# Mutating a nanobody against a CBS domain-containing protein

Target, a CBS domain-containing protein: MKVKEIMKQPFVTEKDLSLQEVAKIMSTKDIGSLIFTKNDEIKGIVTDSDLIKHFGSKAKMSQIMAKNVITIAPDENLDGALKLMKKKEIKRLPIIQDGKLVGIITMTDIMANAEELEEDFLLDN

Starting nanobody (VHH): DVQLVESGGGLVQPGGSLRLSCAASESTFSNDFMAWYRQGPGEQRELVAVITSGGTPLYADSVKGRFTISRDNAKNMVYLLMSNLRPEDTAVYYCNRLNSNPWGQGTQVTVSS

Computed backbone of the complex, before any changes:
Amino acid sequence: MKVKEIMKQPFVTEKDLSLQEVAKIMSTKDIGSLIFTKNDEIKGIVTDSDLIKHFGSKAKMSQIMAKNVITIAPDENLDGALKLMKKKEIKRLPIIQDGKLVGIITMTDIMANAEELEEDFLLDN
Amino acid sequence: DVQLVESGGGLVQPGGSLRLSCAASESTFSNDFMAWYRQGPGEQRELVAVITSGGTPLYADSVKGRFTISRDNAKNMVYLLMSNLRPEDTAVYYCNRLNSNPWGQGTQVTVSS
């Protein structure tokens, strides 16, 4: 099973929002991250952990966001995505095709499809 | 509750073409990643194509090079142009926001000689 088969639409902004504005969006939409984009290209990501670290800051998201974003291609297998998340200690991967953001996948989404992974995982053990 | 209405299905011979349409009732359509799915007889629903809000397409391997997804945000429409159709493309085709509920009625595509 490939990541493109279970991926979801990422939440994005093209505006350089204040951290207070980012927090409001995350709360209102019940999401843990917001991706900063221009012309569908990722420029950075802000997570709820980032907001906690910078509590009370008047900074804009572009000033605190992670700019070296770990991504994955849409044709990658779910097993490969999970291994990358584990290795990099991250819970979500934006999906990029030809420099364009086309989706997002989370560890929760992969684990929800674990019956295929479980068979492969057992064989690799 | 957004309502999505699929249309354009029908009976075609192998090698034929069809254009499916998806009409959305909400004005916020332009911000959504949209997708076509299909479900063949006795099969699970599978992803066929995705189009981002910015118009970047993505395809399942089984249809790459034969199908073209497009959108017209001014009209709140998504299209699937299907070319060089094969019997295995026979299915009910559904339009939806990417990985979302609920599902519409779909439109039947039947490829048979």

The site included a loop running through target M7, K8, Q9 and P10, the nearby helical K4, and strand residues Q97, K100 and V102. The nanobody met it with all three CDRs and with framework residue D61. Numbering is sequential along each chain, rather than by an antibody scheme.

All structures and binding effects described here were computed, not measured. Each mutant was made from the best design so far, called the template, and compared with it.

## 1. D32N

Predicted engagement of the target waned with D32N, and the starting design remained the template. The mutation removed a negative charge from CDR1 with little change in shape. Both side chains only grazed target Q9, so the contacts did not explain the decline.

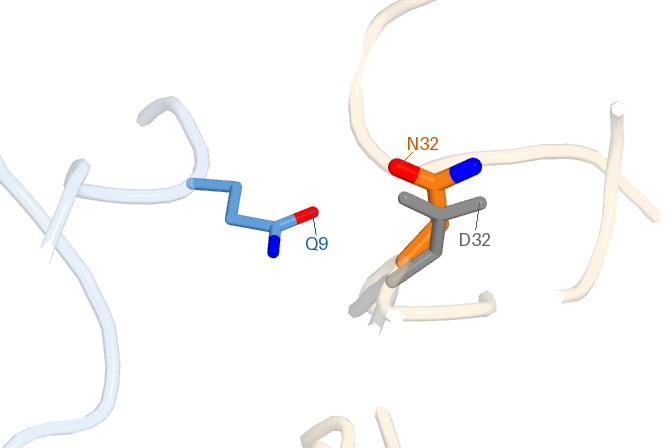
D32N beside target Q9, with the old side chain gray, the new one orange and target residues blue, as in all close-ups. The close-ups each come from a single predicted structure, whose polar contacts are dashed; the description keeps to bonds found in a majority of the models.

## 2. F33Y/T56F

Relative to the template, F33Y/T56F made the modelled interaction stronger, and both mutations were carried forward. In CDR1, Y33 kept the phenylalanine's backbone hydrogen bond to target Q9 and its packing against Q9, P10 and V102, while adding a hydrogen bond to the backbone of target L101. In CDR2, T56 had packed only against target K100, whereas the broad ring of F56 also covered Q97, D98 and V102. Either gain might have offset the lost backbone hydrogen bond between binder P57 and target Q97.

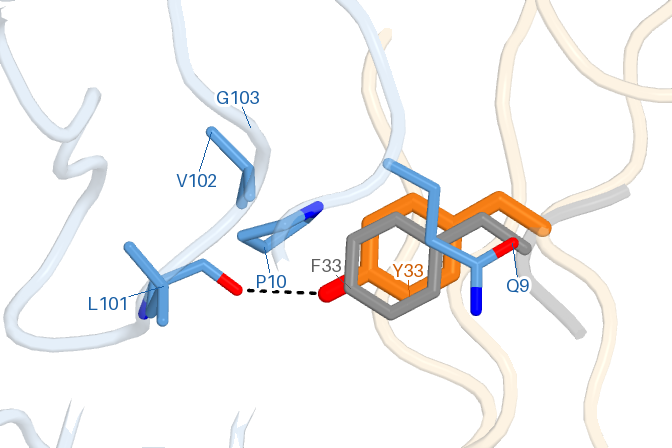
F33Y with target Q9, P10, L101, V102 and G103.

## 3. D32N

On the new template, D32N appeared to leave predicted affinity about where it was, and it was not kept. Position 32 again just brushed target Q9, while binder N99 lost its packing against target I6. Neither test suggested any benefit from removing this charge.

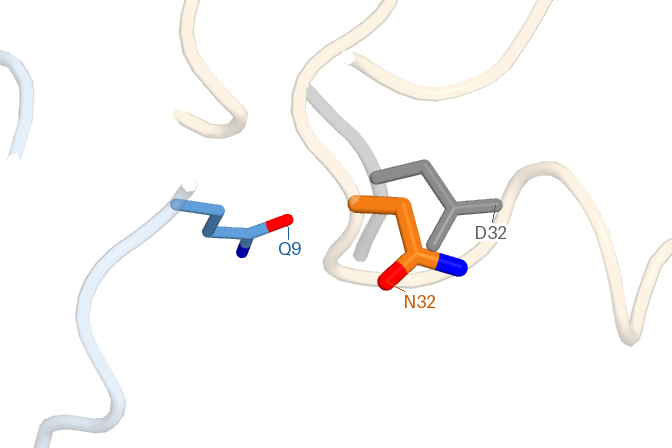
D32N next to target Q9.

## 4. Y59V/L98K

Computed engagement fell sharply with Y59V/L98K, and the template stood. The mutant could not be placed reliably on the target. In the template, Y59 of CDR2 had made a backbone hydrogen bond to target K4, and L98 of CDR3 had packed against target M7 and K8. A lysine might have been unwelcome so close to K8, but its effect could not be separated from that of Y59V.

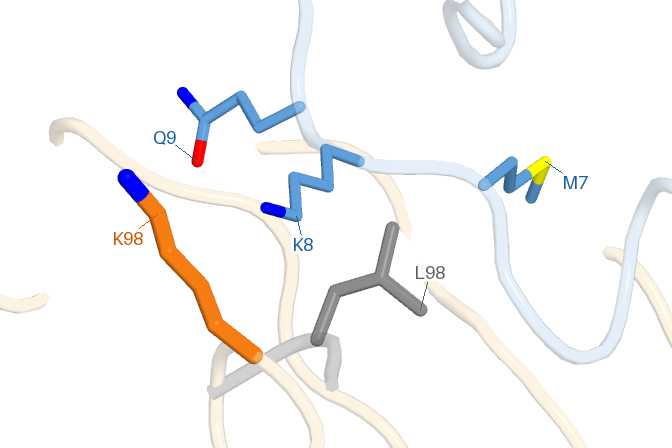
L98K, laid onto the earlier design's pose, with target M7, K8 and Q9.

## 5. L98T

L98T made the predicted interaction weaker than the template's and was set aside. The smaller threonine still packed against target M7 and K8. Elsewhere, binder Y33 gained packing against target L101, and binder T52 and N99 gained hydrogen bonds to target D40 and the I6 backbone, respectively. However, binder N31 and Y59 lost their backbone hydrogen bonds to target Q9 and K4, which may have outweighed those gains.

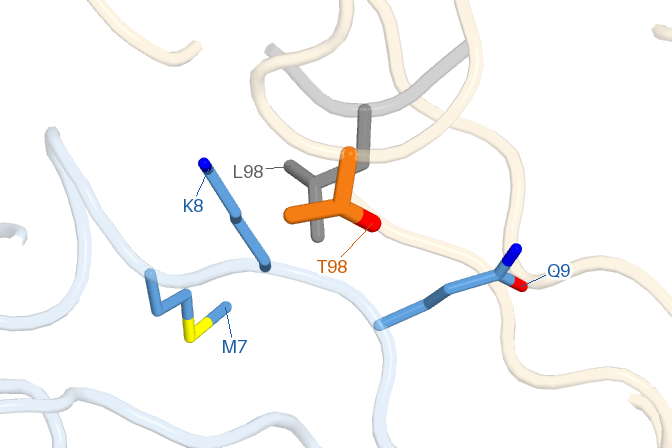
L98T with target M7, K8 and Q9.

## 6. N31L/S53P

It seemed that N31L/S53P left predicted affinity higher, and this mutant became the template. In CDR1, L31 gave up the asparagine's backbone hydrogen bond to target Q9 and lay only lightly against Q9 and V12. In CDR2, P53 skimmed target D40, where serine had made no lasting contact.

The clearer gains were nearby. Binder T52 now packed against and hydrogen-bonded to target D40, and binder Y33 packed against target L101, although binder N99 lost its packing on target I6. Proline restricts the backbone and may have steadied CDR2, but neither mutation was tested alone.

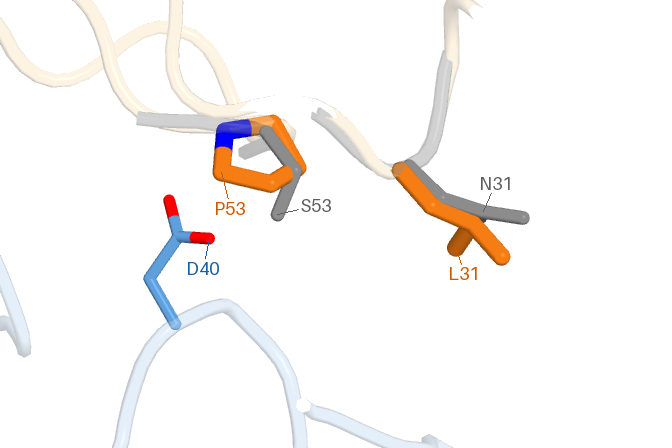
N31L/S53P with target D40, the old binder laid onto the new pose.

## 7. F56D/N99R

Modelled engagement weakened with F56D/N99R, so the template was retained. D56 formed a salt bridge with target K100, but it gave up the ring's packing on target Q97, D98 and V102 and brought a negative charge close to target D40. In CDR3, N99 had hydrogen-bonded to the backbone of target I6 and M7 and packed against K8. The longer R99 instead bonded to the backbone of target E5 and packed against I6. The new salt bridge was evidently not enough to offset the other changes.

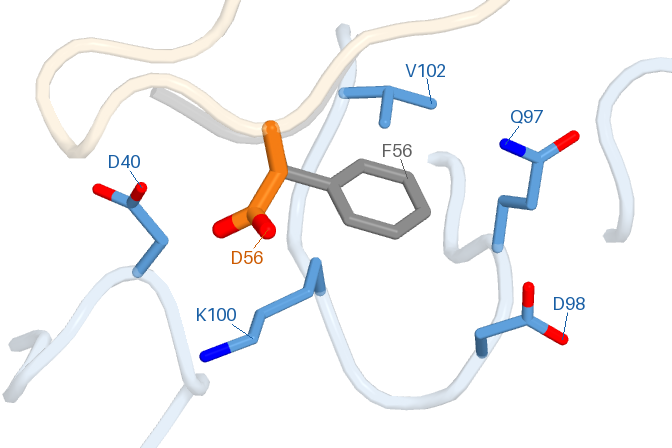
F56D with target D40, Q97, D98, K100 and V102.

## 8. P53G/L98Y

Compared with the template, P53G/L98Y made the predicted interaction much weaker, and it was discarded. No dependable pose emerged. In this template, L98 packed against target M7, K8 and Q9 and shared a backbone-to-backbone hydrogen bond with Q9. A bulky tyrosine might have disturbed that close approach, or glycine might have loosened CDR2 beside target D40.

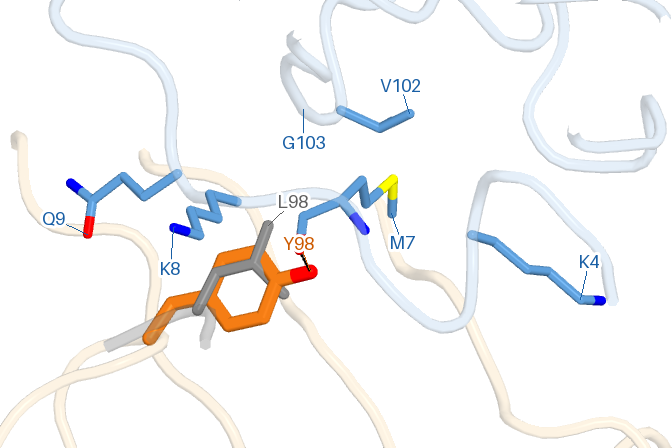
L98Y with target K4, M7, K8, Q9, V102 and G103.

## 9. L98N

L98N seemed to leave computed affinity roughly unchanged, and leucine stayed. Asparagine packed against target K8 and Q9 but lost the M7 contact and the backbone pairing with Q9. Binder Y33 also lost its hydrogen bond to target Q9, and binder N99 its bonds to the backbone of target I6 and M7. The contacts did not explain why this cost so little, but position 98 apparently tolerated a small polar residue.

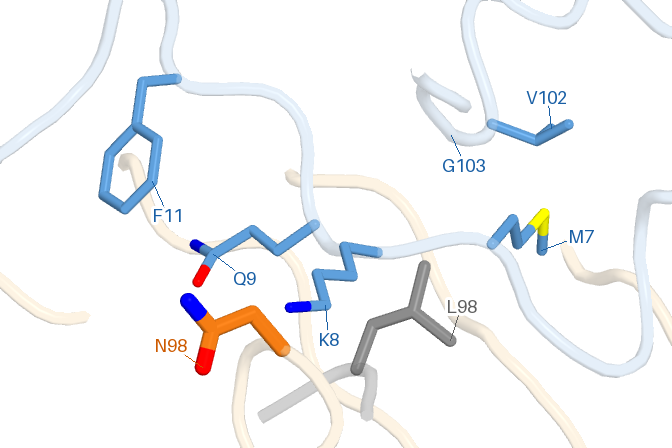
L98N with target M7, K8, Q9, F11, V102 and G103.

## 10. F56M/L58Y

Predicted engagement dropped steeply with F56M/L58Y, and neither CDR2 mutation was kept. Of the phenylalanine's partners, flexible M56 retained only target K100. Y58 hydrogen-bonded to and packed against target K4 and still met P74 and Q97, but it lost the leucine's contact with V102. Binder T52 also left target V102, while binder L47 and N99 made new contacts around target K4 and E5. Uncovering the hydrophobic V102 was a plausible cause of the decline.

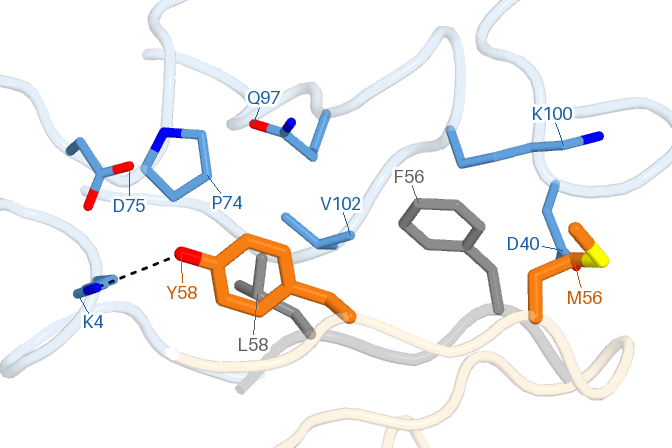
F56M/L58Y with target K4, D40, P74, D75, Q97, K100 and V102.

## 11. L31V/Y33F

L31V/Y33F made the modelled interaction weaker, leaving the template in place. The shorter V31 lost the leucine's light touch on target Q9 and V12. F33 preserved the ring packing and the backbone hydrogen bond to target Q9, but without a hydroxyl it could not bond to the backbone of target L101. This was consistent with a useful role for the hydroxyl, though L31V might have contributed.

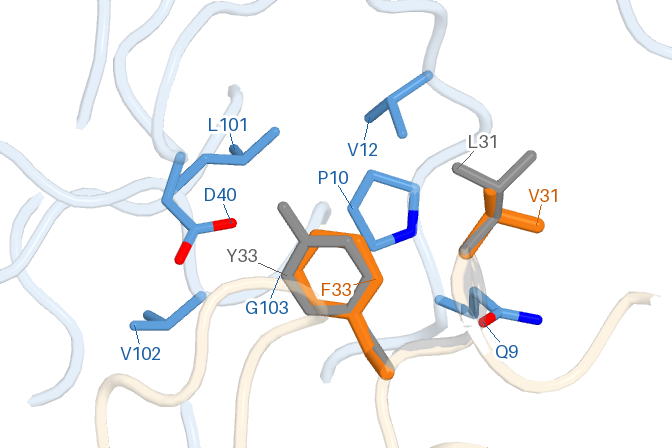
L31V/Y33F with target Q9, P10, V12, D40, L101, V102 and G103.

## 12. L31W/L58M

It appeared that L31W/L58M left predicted affinity far lower, and it was not adopted. Despite its size, W31 found no stable contact with the target. M58 kept the leucine's packing on target P74, Q97 and V102 and added M7. Binder D32 gained a hydrogen bond to target Q9, while binder T52 lost its packing on target V102. These modest shifts did not account for so large a decline.

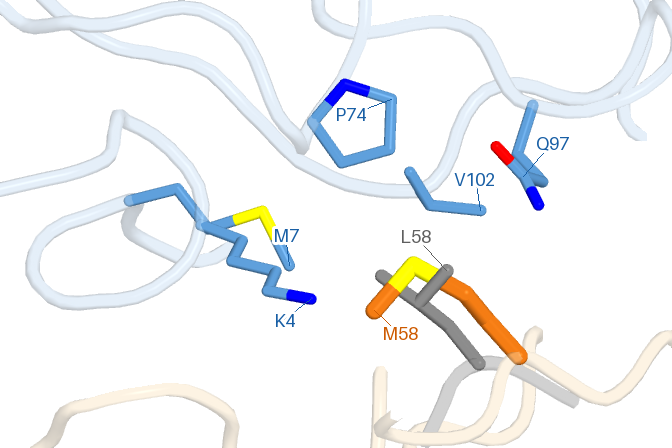
L58M with target K4, M7, P74, Q97 and V102.

## 13. Y33W/F56E

Computed engagement waned greatly with Y33W/F56E, and the template was unchanged. W33 kept the tyrosine's packing and a hydrogen bond to the backbone of target L101, but lost the backbone bond to target Q9. E56 packed only against target K100, and binder T52 no longer packed against target D40. New hydrogen bonds from binder D32 and P57 to target Q9 and Q97 did not compensate. As with aspartate and methionine, replacing F56 narrowed its contacts, although each case involved a second mutation.

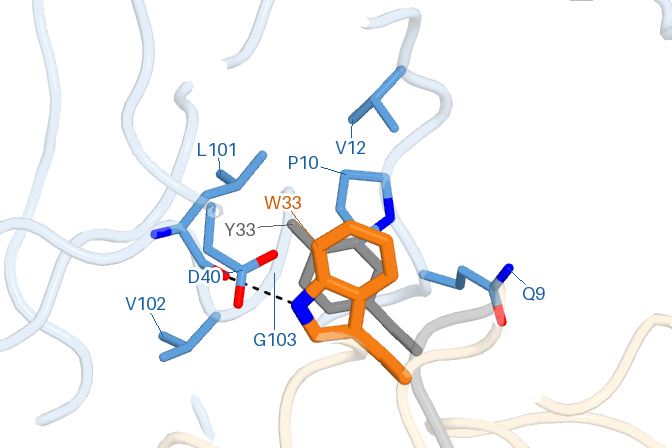
Y33W with target Q9, P10, V12, D40, L101, V102 and G103.

## 14. L98T

Relative to the template, which now carried L31 and P53, L98T made the predicted interaction stronger and was carried forward. Threonine preserved the packing against target M7, K8 and Q9 and the backbone pairing with Q9. In addition, binder L31 now packed against target E14, and binder R97 against target Q9.

The same mutation had been unfavorable in mutant 5, where it cost backbone hydrogen bonds elsewhere. Here it cost no contacts, suggesting that the value of the smaller side chain depended on how the other loops were seated.

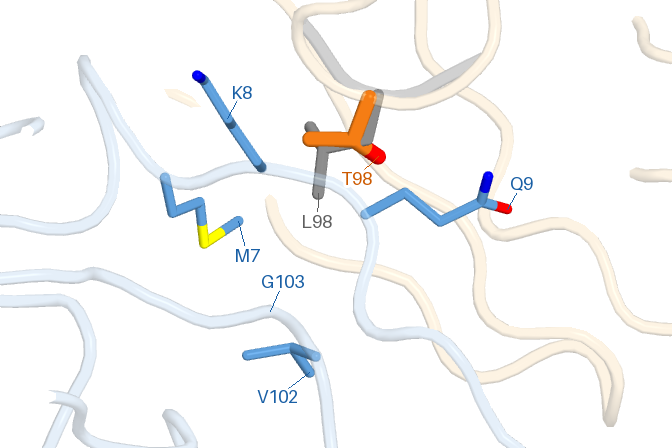
L98T with target M7, K8, Q9, V102 and G103.

## 15. P53S/N99K

P53S/N99K seemed to leave predicted affinity much lower, so the template was kept. The mutant had no trustworthy pose. The template's N99 had hydrogen-bonded to the backbone of target I6 and packed against K8, where a long, positive side chain might have been repelled. Serine also removed the proline's constraint beside target D40, and either change could have been responsible.

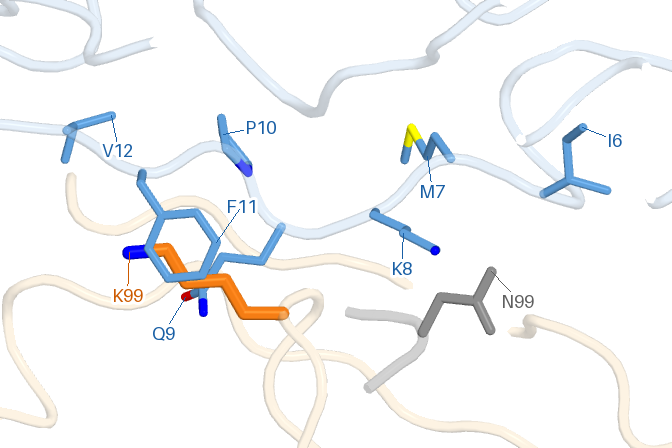
N99K, laid onto the earlier design's pose, with target I6, M7, K8, Q9, P10, F11 and V12.

## 16. R97T

Modelled engagement declined with R97T, and arginine was retained. In CDR3, R97 had packed against target Q9, which the short threonine scarcely reached. Binder L31 lost its packing on target E14, binder Y33 its backbone hydrogen bond to target Q9, and binder V50 its packing on target M7. Binder L58 and T98 gained contacts with target M7 and F11, respectively, but the long arginine appeared to support a better overall fit.

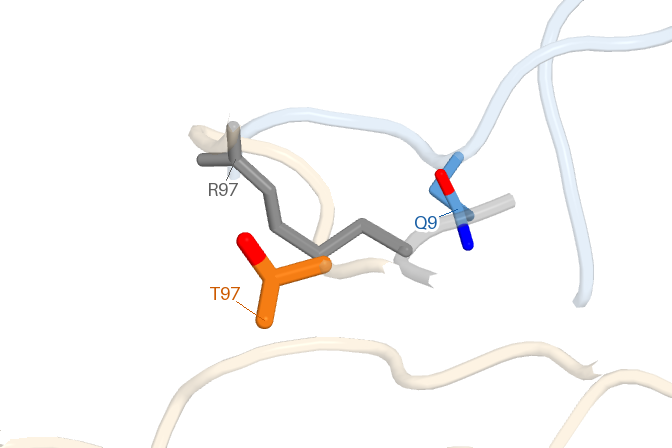
R97T beside target Q9.

## What the predictions favored

The best design was mutant 14, which carried N31L/F33Y/S53P/T56F/L98T. It had a confidently modelled interface and was predicted to bind far better than the starting nanobody.

Final sequence: DVQLVESGGGLVQPGGSLRLSCAASESTFSLDYMAWYRQGPGEQRELVAVITPGGFPLYADSVKGRFTISRDNAKNMVYLLMSNLRPEDTAVYYCNRTNSNPWGQGTQVTVSS

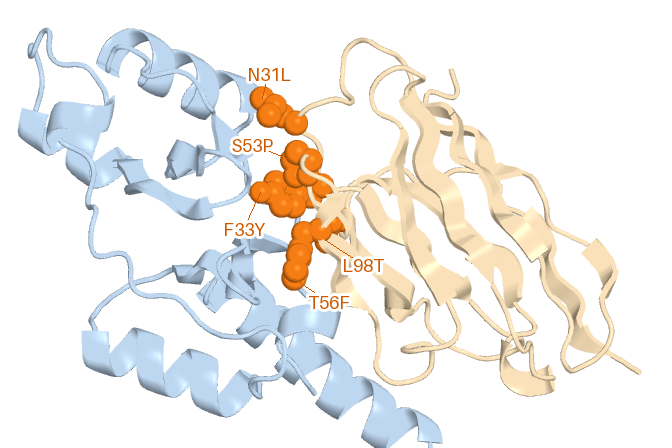
The whole final complex, with the target pale blue, the binder pale orange and the side chains that differ from the start as orange spheres.

The predictions favored a binder that covered target V102 and its neighbors while hydrogen-bonding along the loop around target Q9. Tyrosine at binder position 33 served both ends, packing from Q9 to V102 and bonding to the L101 backbone. An aromatic ring at 56 and leucine at 58 covered the surface around target Q97 and V102. Binder T52 and the G54 backbone bonded to target D40, with proline beside them at 53, and leucine at 31 reached target V12 and E14.

In CDR3, the preferred arrangement was a long arginine at 97 against target Q9, a compact residue at 98, and asparagine at 99 bonding to the target backbone. Threonine was best at 98, but only once L31 and P53 were present. At the edge of the site, the backbone of binder Y59 bonded to target K4, and binder D61 formed salt bridges with target K2 and K4, though it lay near the like charge of target D75 and was never varied.

The predictions disfavored shortening R97. They also disfavored mutants with an acid or methionine at 56, a replacement for L58 or P53, tryptophan at 31 or 33, tyrosine at 98, or a positive charge at 98 or 99. Those cautions were less certain, because each came from a double mutant.